# Designing a minibinder against Azospirillum Cu-Zn superoxide dismutase

An exposed β-strand poses a double chemical problem: a partner must replace the water on its backbone with aligned hydrogen bonds while fitting the surrounding side chains. This site on Cu-Zn superoxide dismutase from Azospirillum offers such a strand, flanked by loops, to a 94-residue minibinder. All structures and binding changes here are computed from modelled interfaces, not measured.

Target sequence: MPRTLPLLVAGLCLASAPAMAQQSPPTPAPAPAPAAQAAIADAQGKPLGTITFTKFPHGILVHGQLDGLPPGWHGIHIHENGACTPDFKAAGGHFGAQGSQHGLEAAHMHYGELPNIWANEAGKAGFEAITHMVTLTDGADGLFKPGGTAIIIHAQPDDYLSQPAGNSGDRFACGVIRKP

Starting binder: MKRLVVITNLTDEELASGEGEGPVSVVLQDEDGFQWIIMGELEPGEPDEEVDLDEFAAELASSSARDILARSPEEFDRFLAALDRLIREYYRSR

Backbone model:
């Protein structure tokens, strides 16, 4: 089960200029352009927004800005087939090596594992995830492997361990991951 | 309010000691849906990092995944070591 550490929000963090703990270059490098994206739509074809994948020196940034999700927590995963039609079963199972299991709590998890995303009362979800588990290649752990990959957003939250999909419920939305 | 969520099948004792084997995913999360995740595992032994943990926690609360990802390799390693230490100290103190 996930464990939560409350971060201190005392005014100390505002007064303690972040520069004291680190000493980075004065100018950060420009953000790279996304190398992959998925247009997310619900089962009726209603567009919900876009998820992008951007390579950085230390991993891949998964960025999403979505609208039209039911309020609450939703499981989200990269699936092994780049198809959302004729229905979201076309995306297949979670993207992973043979013998891997579902869940961020699994010892040998799928490549496509991501944390739950949260939709506010207006149905909007914004999130960023850093992952090292997939690549922007056509290799075995690559988003562009033969058959492609897709994003699936589920109706319910992922519990991070139950097989095969963390009790995350129906596939609410889908988008094929493509080069821009 | 932001919070750090630790996702693992390690026990609290294993997290405190750093001696468990298995993945440890760390998520920064708030009610507005902003989050990032770092997947990895705890390094054996004590992190070699002199850091004010309260100040580091405040840094996390204002952090950006883009800025973390864009750090130099040396700065990124120091960030991971500080995060490891924060997690261990939290579970040692509970």
């Amino acid at each position: 089960m996930p464990r939560t550490l409350p971060l201190l929000v005392a005014g100390l963090c505002l007064a303690s200029a972040p520069a004291m703990a680190q000493q980075s270059p004065p100018t950060p490098a420009p953000a790279p352009a996304p190398a992959a994206q998925a247009a997310i739509a619900d089962a009726q074809g209603k567009p919900l927004g876009t998820i992008t994948f951007t390579k950085f020196p230390h991993g891949i940034l998964v960025h999403g800005q979505l609208d039209g999700l039911p309020p609450g927590w939703h499981g989200i995963h990269i699936h092994e087939n780049g198809a959302c039609t004729p229905d979201f079963k076309a995306a297949g199972g979670h993207f992973g090596a043979q013998g891997s299991q579902h869940g961020l709590e699994a010892a040998h998890m799928h490549y496509g594992e991501l944390p739950n995303i949260w939709a506010n009362e207006a149905g909007k979800a914004g999130f960023e995830a850093i992952t090292h588990m997939v690549t922007l290649t056509d290799g075995a752990d690559g988003l562009f492997k033969p058959g492609g990959t897709a994003i699936i957003i589920h109706a319910q939250p992922d519990d991070y361990l139950s097989q095969p999909a963390g009790n995350s419920g129906d596939r609410f939305a889908c988008g094929v991951i493509r080069k821009p | 309010m932001k919070r750090l969520v630790v996702i693992t099948n390690l026990t609290d004792e294993e997290l405190a000691s750093g001696e468990g084997e298995g993945p440890v995913s760390v998520v920064l999360q708030d009610e507005d849906g902003f989050q990032w995740i770092i997947m990895g595992e705890l390094e054996p032994g004590e992190p070699d990092e002199e850091v004010d943990l309260d100040e580091f926690a405040a840094e996390l609360a204002s952090s950006s995944a883009r800025d973390i990802l864009a750090r130099s390799p040396e700065e990124f390693d120091r960030f991971l070591a500080a995060l490891d230490r924060l997690i261990r100290e939290y579970y040692r103190s509970r």

Each design mutates the parent sequence, meaning the best binder so far. Residues belong to the binder unless marked as the target's.

1. What do T11S, L28E and I37E do together? Of these positions, only I37 makes steady contact, touching target P115, A129 and I130 and pairing with the backbone of the last. The design ranks far lower, with no reliable binding mode. Burying a carboxylate beside the paired strands is a plausible cause, though I37E is not tested alone.

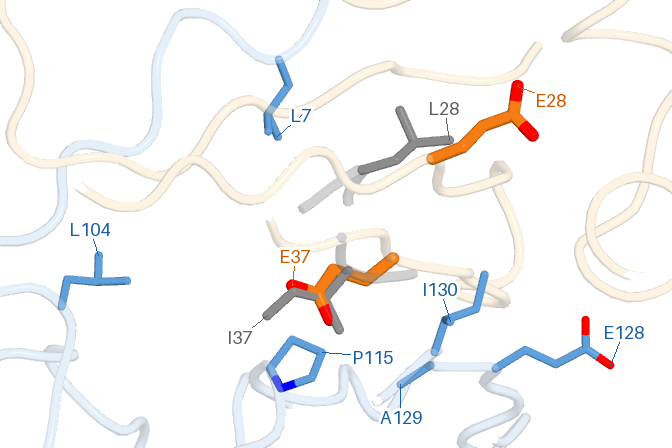
I37E and L28E near target P115, A129 and I130, with old side chains gray, new ones orange and target residues blue. Dashes in these pictures mark polar contacts in a single prediction; the text goes by what most predictions agree on, which may be fewer bonds.

2. How do R66I and F76D fare? R66 lies against target F56 and L61 and forms a salt bridge with target E128, while F76 touches target H58. The pair is predicted to weaken binding greatly, leaving the binder's placement uncertain. Losing the salt bridge while adding an acid may be responsible.

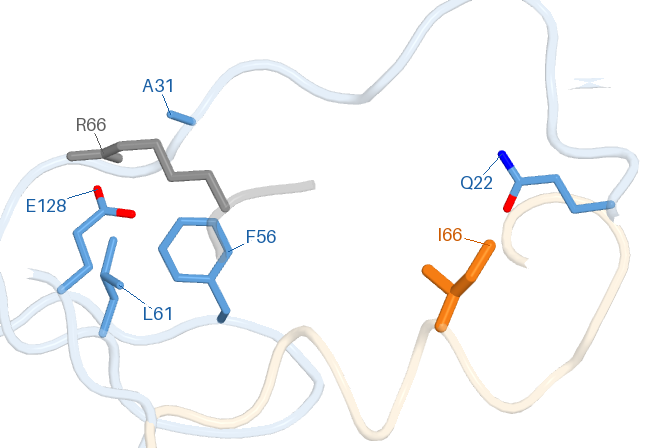
R66I overlaid on the parent pose, near target F56, L61 and E128.

3. What follows from T8S and R71M? T8 grazes target R3 and E105, and the R71 backbone hydrogen-bonds to target H58. This is a much poorer predicted binder, without a settled pose. Methionine could keep that backbone bond, so the contacts do not explain it.

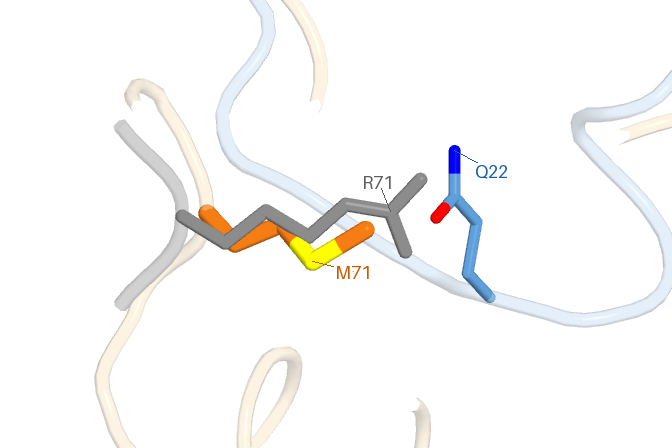
R71M overlaid on the parent pose, near target Q22.

4. What about L10Y and E55K? L10 brushes target R3, and E55 has no steady partner. The mutations are predicted to be very damaging, and no clear complex emerges. Such sparse contacts offer no explanation.

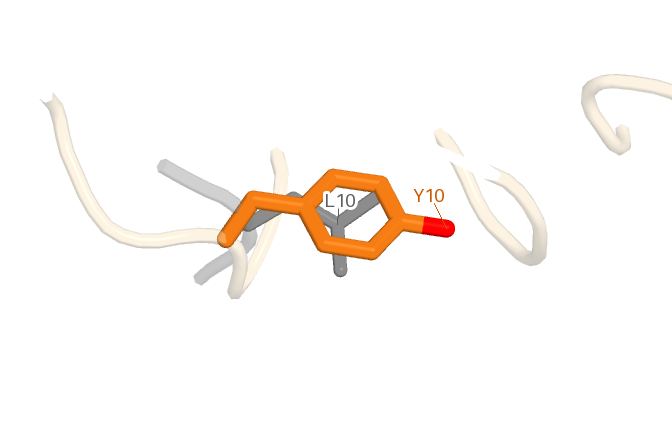
L10Y overlaid on the parent pose, with no target residue nearby.

5. How does the binder respond to M39L and L60Q? M39 rests on target M133, while L60 makes no lasting contact. It ranks far lower and cannot be placed reliably. Branched leucine may fit less well than methionine, or glutamine may unsettle the binder's second helix.

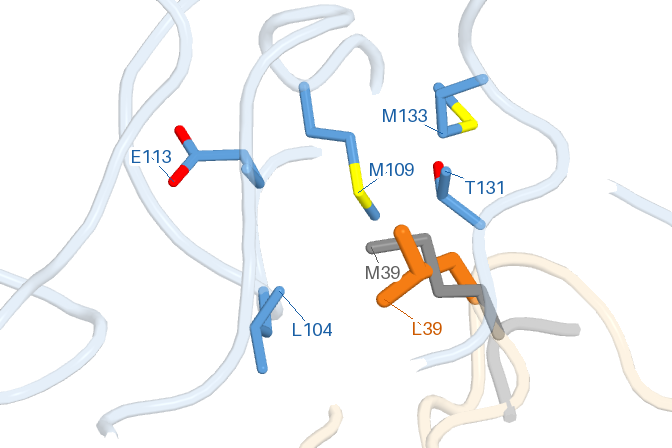
M39L near target T131 and M133.

6. What is the effect of L15Y and E31A? L15 has no steady contact, and E31 only skims target W118. Both are predicted to be tolerated: the ranking is about level, and the parent sequence stays. Neither new residue holds the target, and contacts gained elsewhere, including I7 and V27 against target P115, bring no evident benefit.

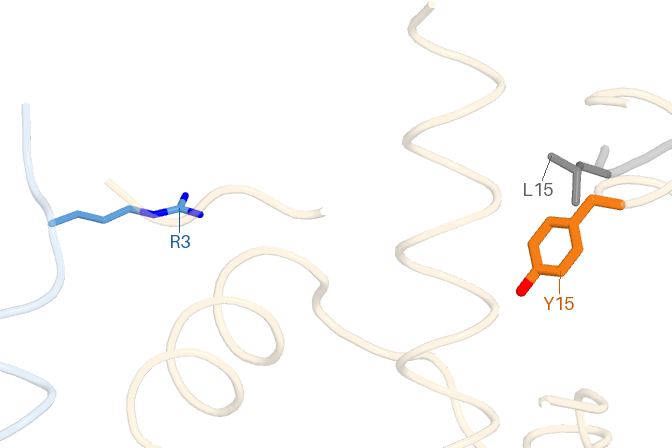
L15Y near target R3.

7. What happens with Q29I, G33I and Y90V? Q29 touches target W73, G33 grazes target W118 and G126, and Y90 lacks a steady partner. Predicted binding weakens sharply, with no dependable pose. Crowding at position 33 or poorer packing within the binder could contribute.

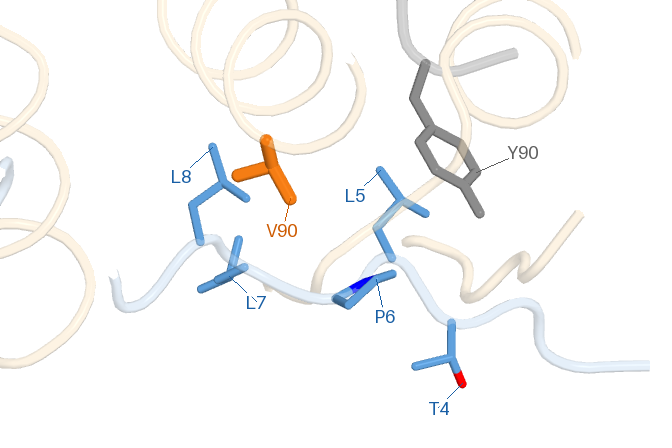
Y90V overlaid on the parent pose, near target residues T4 to L8.

8. How do G33Y and I68N compare with the parent sequence? G33 lies at the fringe of target W118 and G126, and I68 brushes target H58. The design ranks far lower, its docking unresolved. Both bulky replacements of G33 accompany losses, suggesting limited room, but neither is isolated.

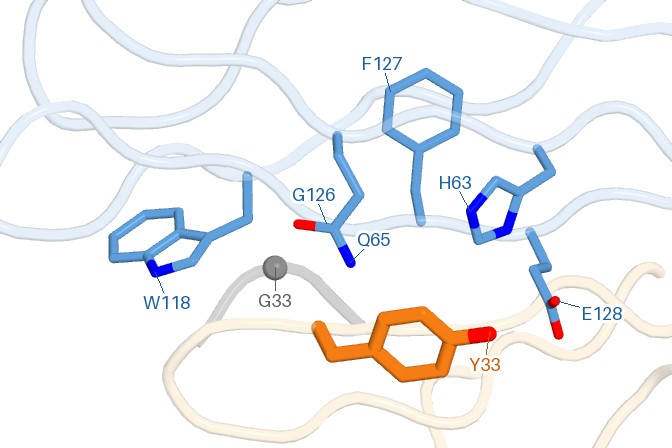
G33Y near target W118, G126 and F127.

9. What comes of R3E, M39H and A61F? R3 skims target P6 and L7, M39 touches target M133, and A61 has no steady contact. The combination is predicted to strengthen binding and becomes the parent sequence. E3 hydrogen-bonds to target T4, and F61 meets target L7. H39 touches target T131 and pairs backbones with target I130, while I7 and V27 reach target P115. Added strand pairing and nonpolar contact may both help, but no single mutation can take the credit.

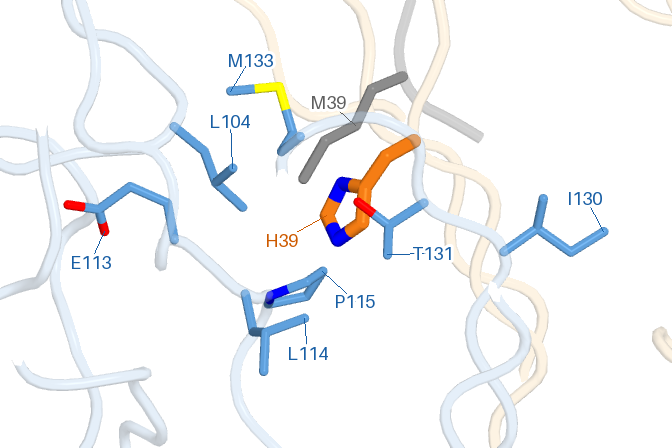
M39H near target I130, T131 and M133.

10. Where do I37V, H39A and F76R lead? I37 touches target P115 and A129, H39 touches target T131, and both pair with the target strand. F76 meets target H58. The result is a far poorer predicted binder with no well-defined pose. Shorter side chains may leave gaps beside the paired strands, although the new arginine could also matter.

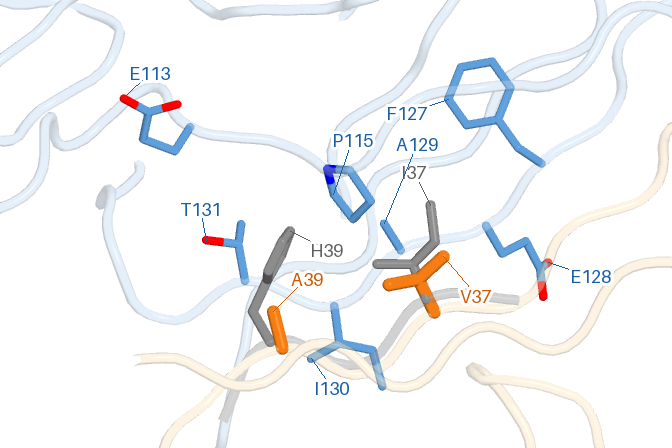
I37V and H39A near target P115, A129, I130 and T131.

11. What does I7F do alone? I7, in the first strand, nestles against target P2, L104, P115 and Y160. The mutation is predicted to be strongly damaging. F7 gains target E105 but loses target P115, and Q35 loses its hydrogen bond to the target W118 backbone. The ring seems too bulky, disturbing neighbouring interactions.

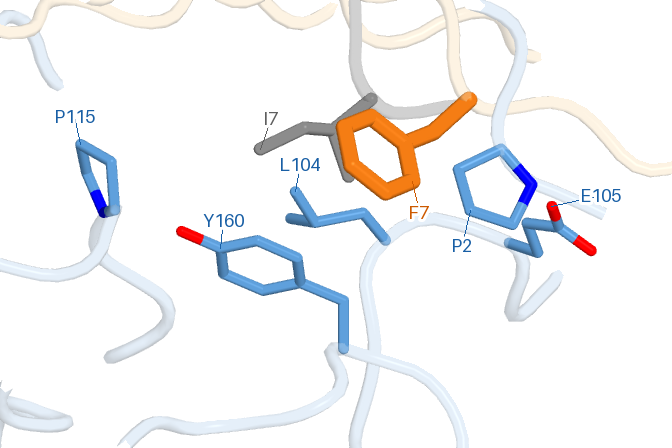
I7F among target L104, E105, P115 and Y160.

12. How do R66N and F76N turn out? R66 has contacts with target F56 and L61 and a salt bridge to target E128, and F76 leans on target H58. The design ranks higher and becomes the parent sequence. The pose shifts: N66 hydrogen-bonds to the backbone of target A29 and A31, N76 still touches target H58, W36 gains target L61 and E128, and I68 gains target F56. The salt bridge thus appears dispensable. Neutral amides may allow an arrangement that isoleucine and aspartate in design 2 do not, though their separate effects are unknown.

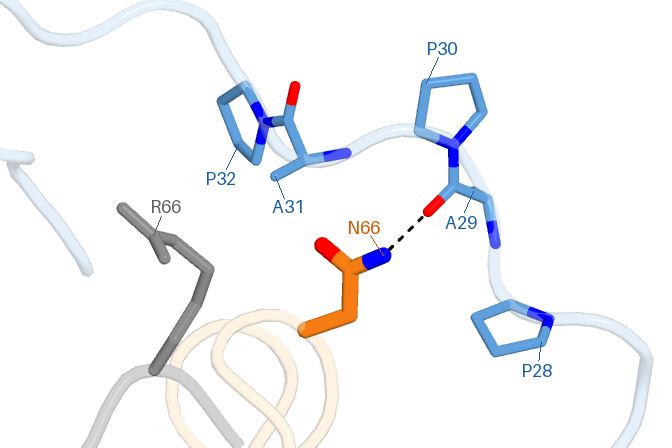
R66N near target A29 and A31, with the earlier binder overlaid on the new pose.

13. What results from W36N and R71T? W36 covers target L61, E128 and I130, and R71 bonds through its backbone to target H58. Binding is predicted to weaken greatly, with no trustworthy placement. Losing tryptophan's broad nonpolar face is a likely reason, though R71T may contribute.

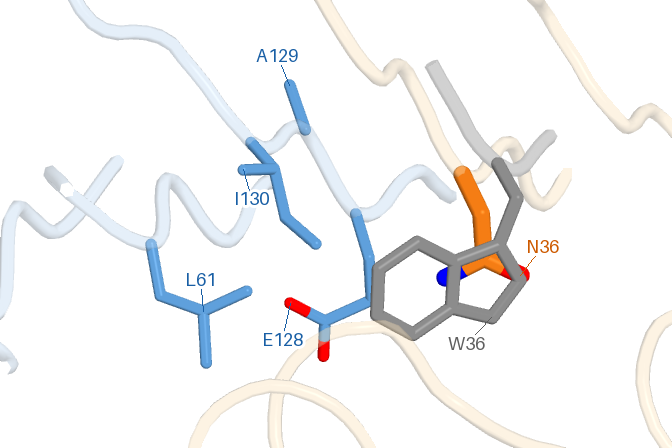
W36N overlaid on the parent pose, near target L61, E128 and I130.

14. How does L10P fare? L10 sits in a loop, now without steady target contact. The design ranks far lower and finds no convincing pose. Contacts do not explain this, but together with design 4 it hints that leucine supports the loop's shape.

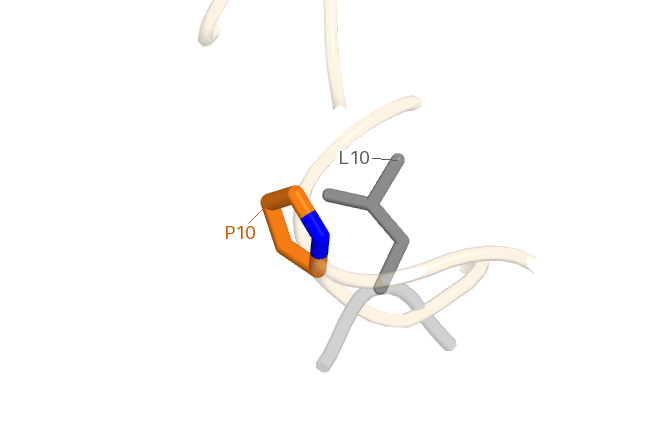
L10P overlaid on the parent pose, with no target residue in range.

15. What about F34R with E43G? F34 lies along target G126, F127 and E128, while E43 has no regular partner. The pair is predicted to be highly damaging, leaving the complex ill-defined. Arginine may replace a flat ring poorly despite the nearby acid, or glycine may loosen its loop.

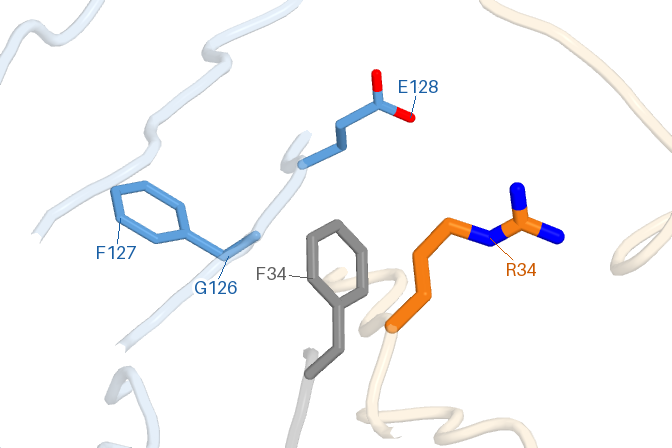
F34R beside target G126, F127 and E128.

16. What do H39Y, I68L and N76T change? H39 now hydrogen-bonds to the target E113 backbone and touches target L114, P115, T131 and M133. I68 meets target F56 and L61, and N76 meets target H58. This is a much poorer predicted binder. Y39 exchanges target E113, L114 and P115 for target L104 and M109, L68 loses target L61, and T76 adds target F56 and P57. Tyrosine may be too large for histidine's niche, but the effects cannot be separated.

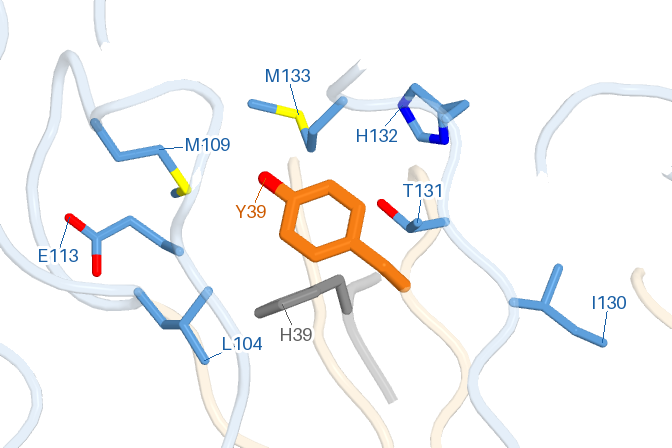
H39Y near target L104, M109, T131 and M133.

17. What is the effect of N9Y? N9, in a loop, rests against target E105. The design ranks far lower, with no secure pose. A large aromatic group may not fit where the small amide does.

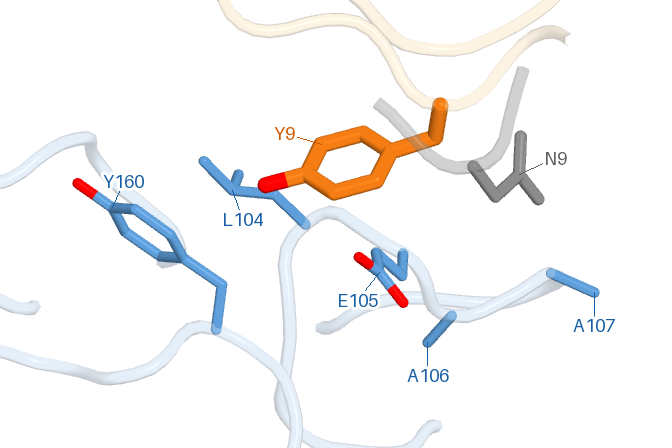
N9Y near target L104, E105 and Y160.

18. What happens with H39M, which restores the starting residue? H39 bonds to the backbone of target E113 and I130 and touches target L114, P115, T131 and M133. The mutation is predicted to be advantageous and is kept. M39 loses target E113 and M133 but retains the strand pairing and other contacts. A flexible, unbranched, nonpolar chain may suit this niche better than a polar ring, which suggests that design 9 owes its gain to its other mutations, although the pose has since shifted.

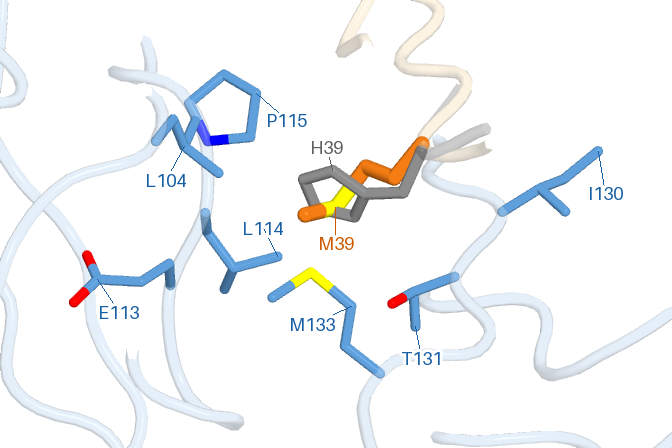
H39M near target L114, P115, I130 and T131.

Design 18 is the best overall. It carries R3E, A61F, R66N and F76N, ranks far higher than the start and has a confidently predicted interface.

Its sequence: MKELVVITNLTDEELASGEGEGPVSVVLQDEDGFQWIIMGELEPGEPDEEVDLDEFAAELFSSSANDILARSPEENDRFLAALDRLIREYYRSR

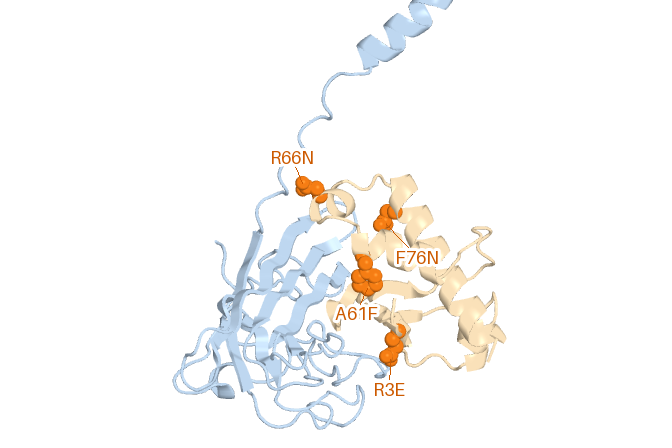
The final complex, with the target pale blue, the binder pale orange and side chains that differ from the start as orange spheres.

The predictions favor a binder strand that pairs with the backbone of target G126, E128 and I130. Along it, they favor aromatic F34 and W36, the Q35 amide for bonding to the backbone of target N116 and W118, and aliphatic I37 and M39. These last two join I7 and V27 around target P115. On the other flank, they favor nonpolar I68 and L69 against target F56, with small neutral amides at 66 and 76, supported only as a pair, beside target A31 and H58.

Single mutations argue against aromatic rings at binder positions 7 and 9 and proline at 10. Combined mutations argue, less certainly, against bulk at 33, charge at 34 or 37, and shrinking the side chains at 36, 37 or 39.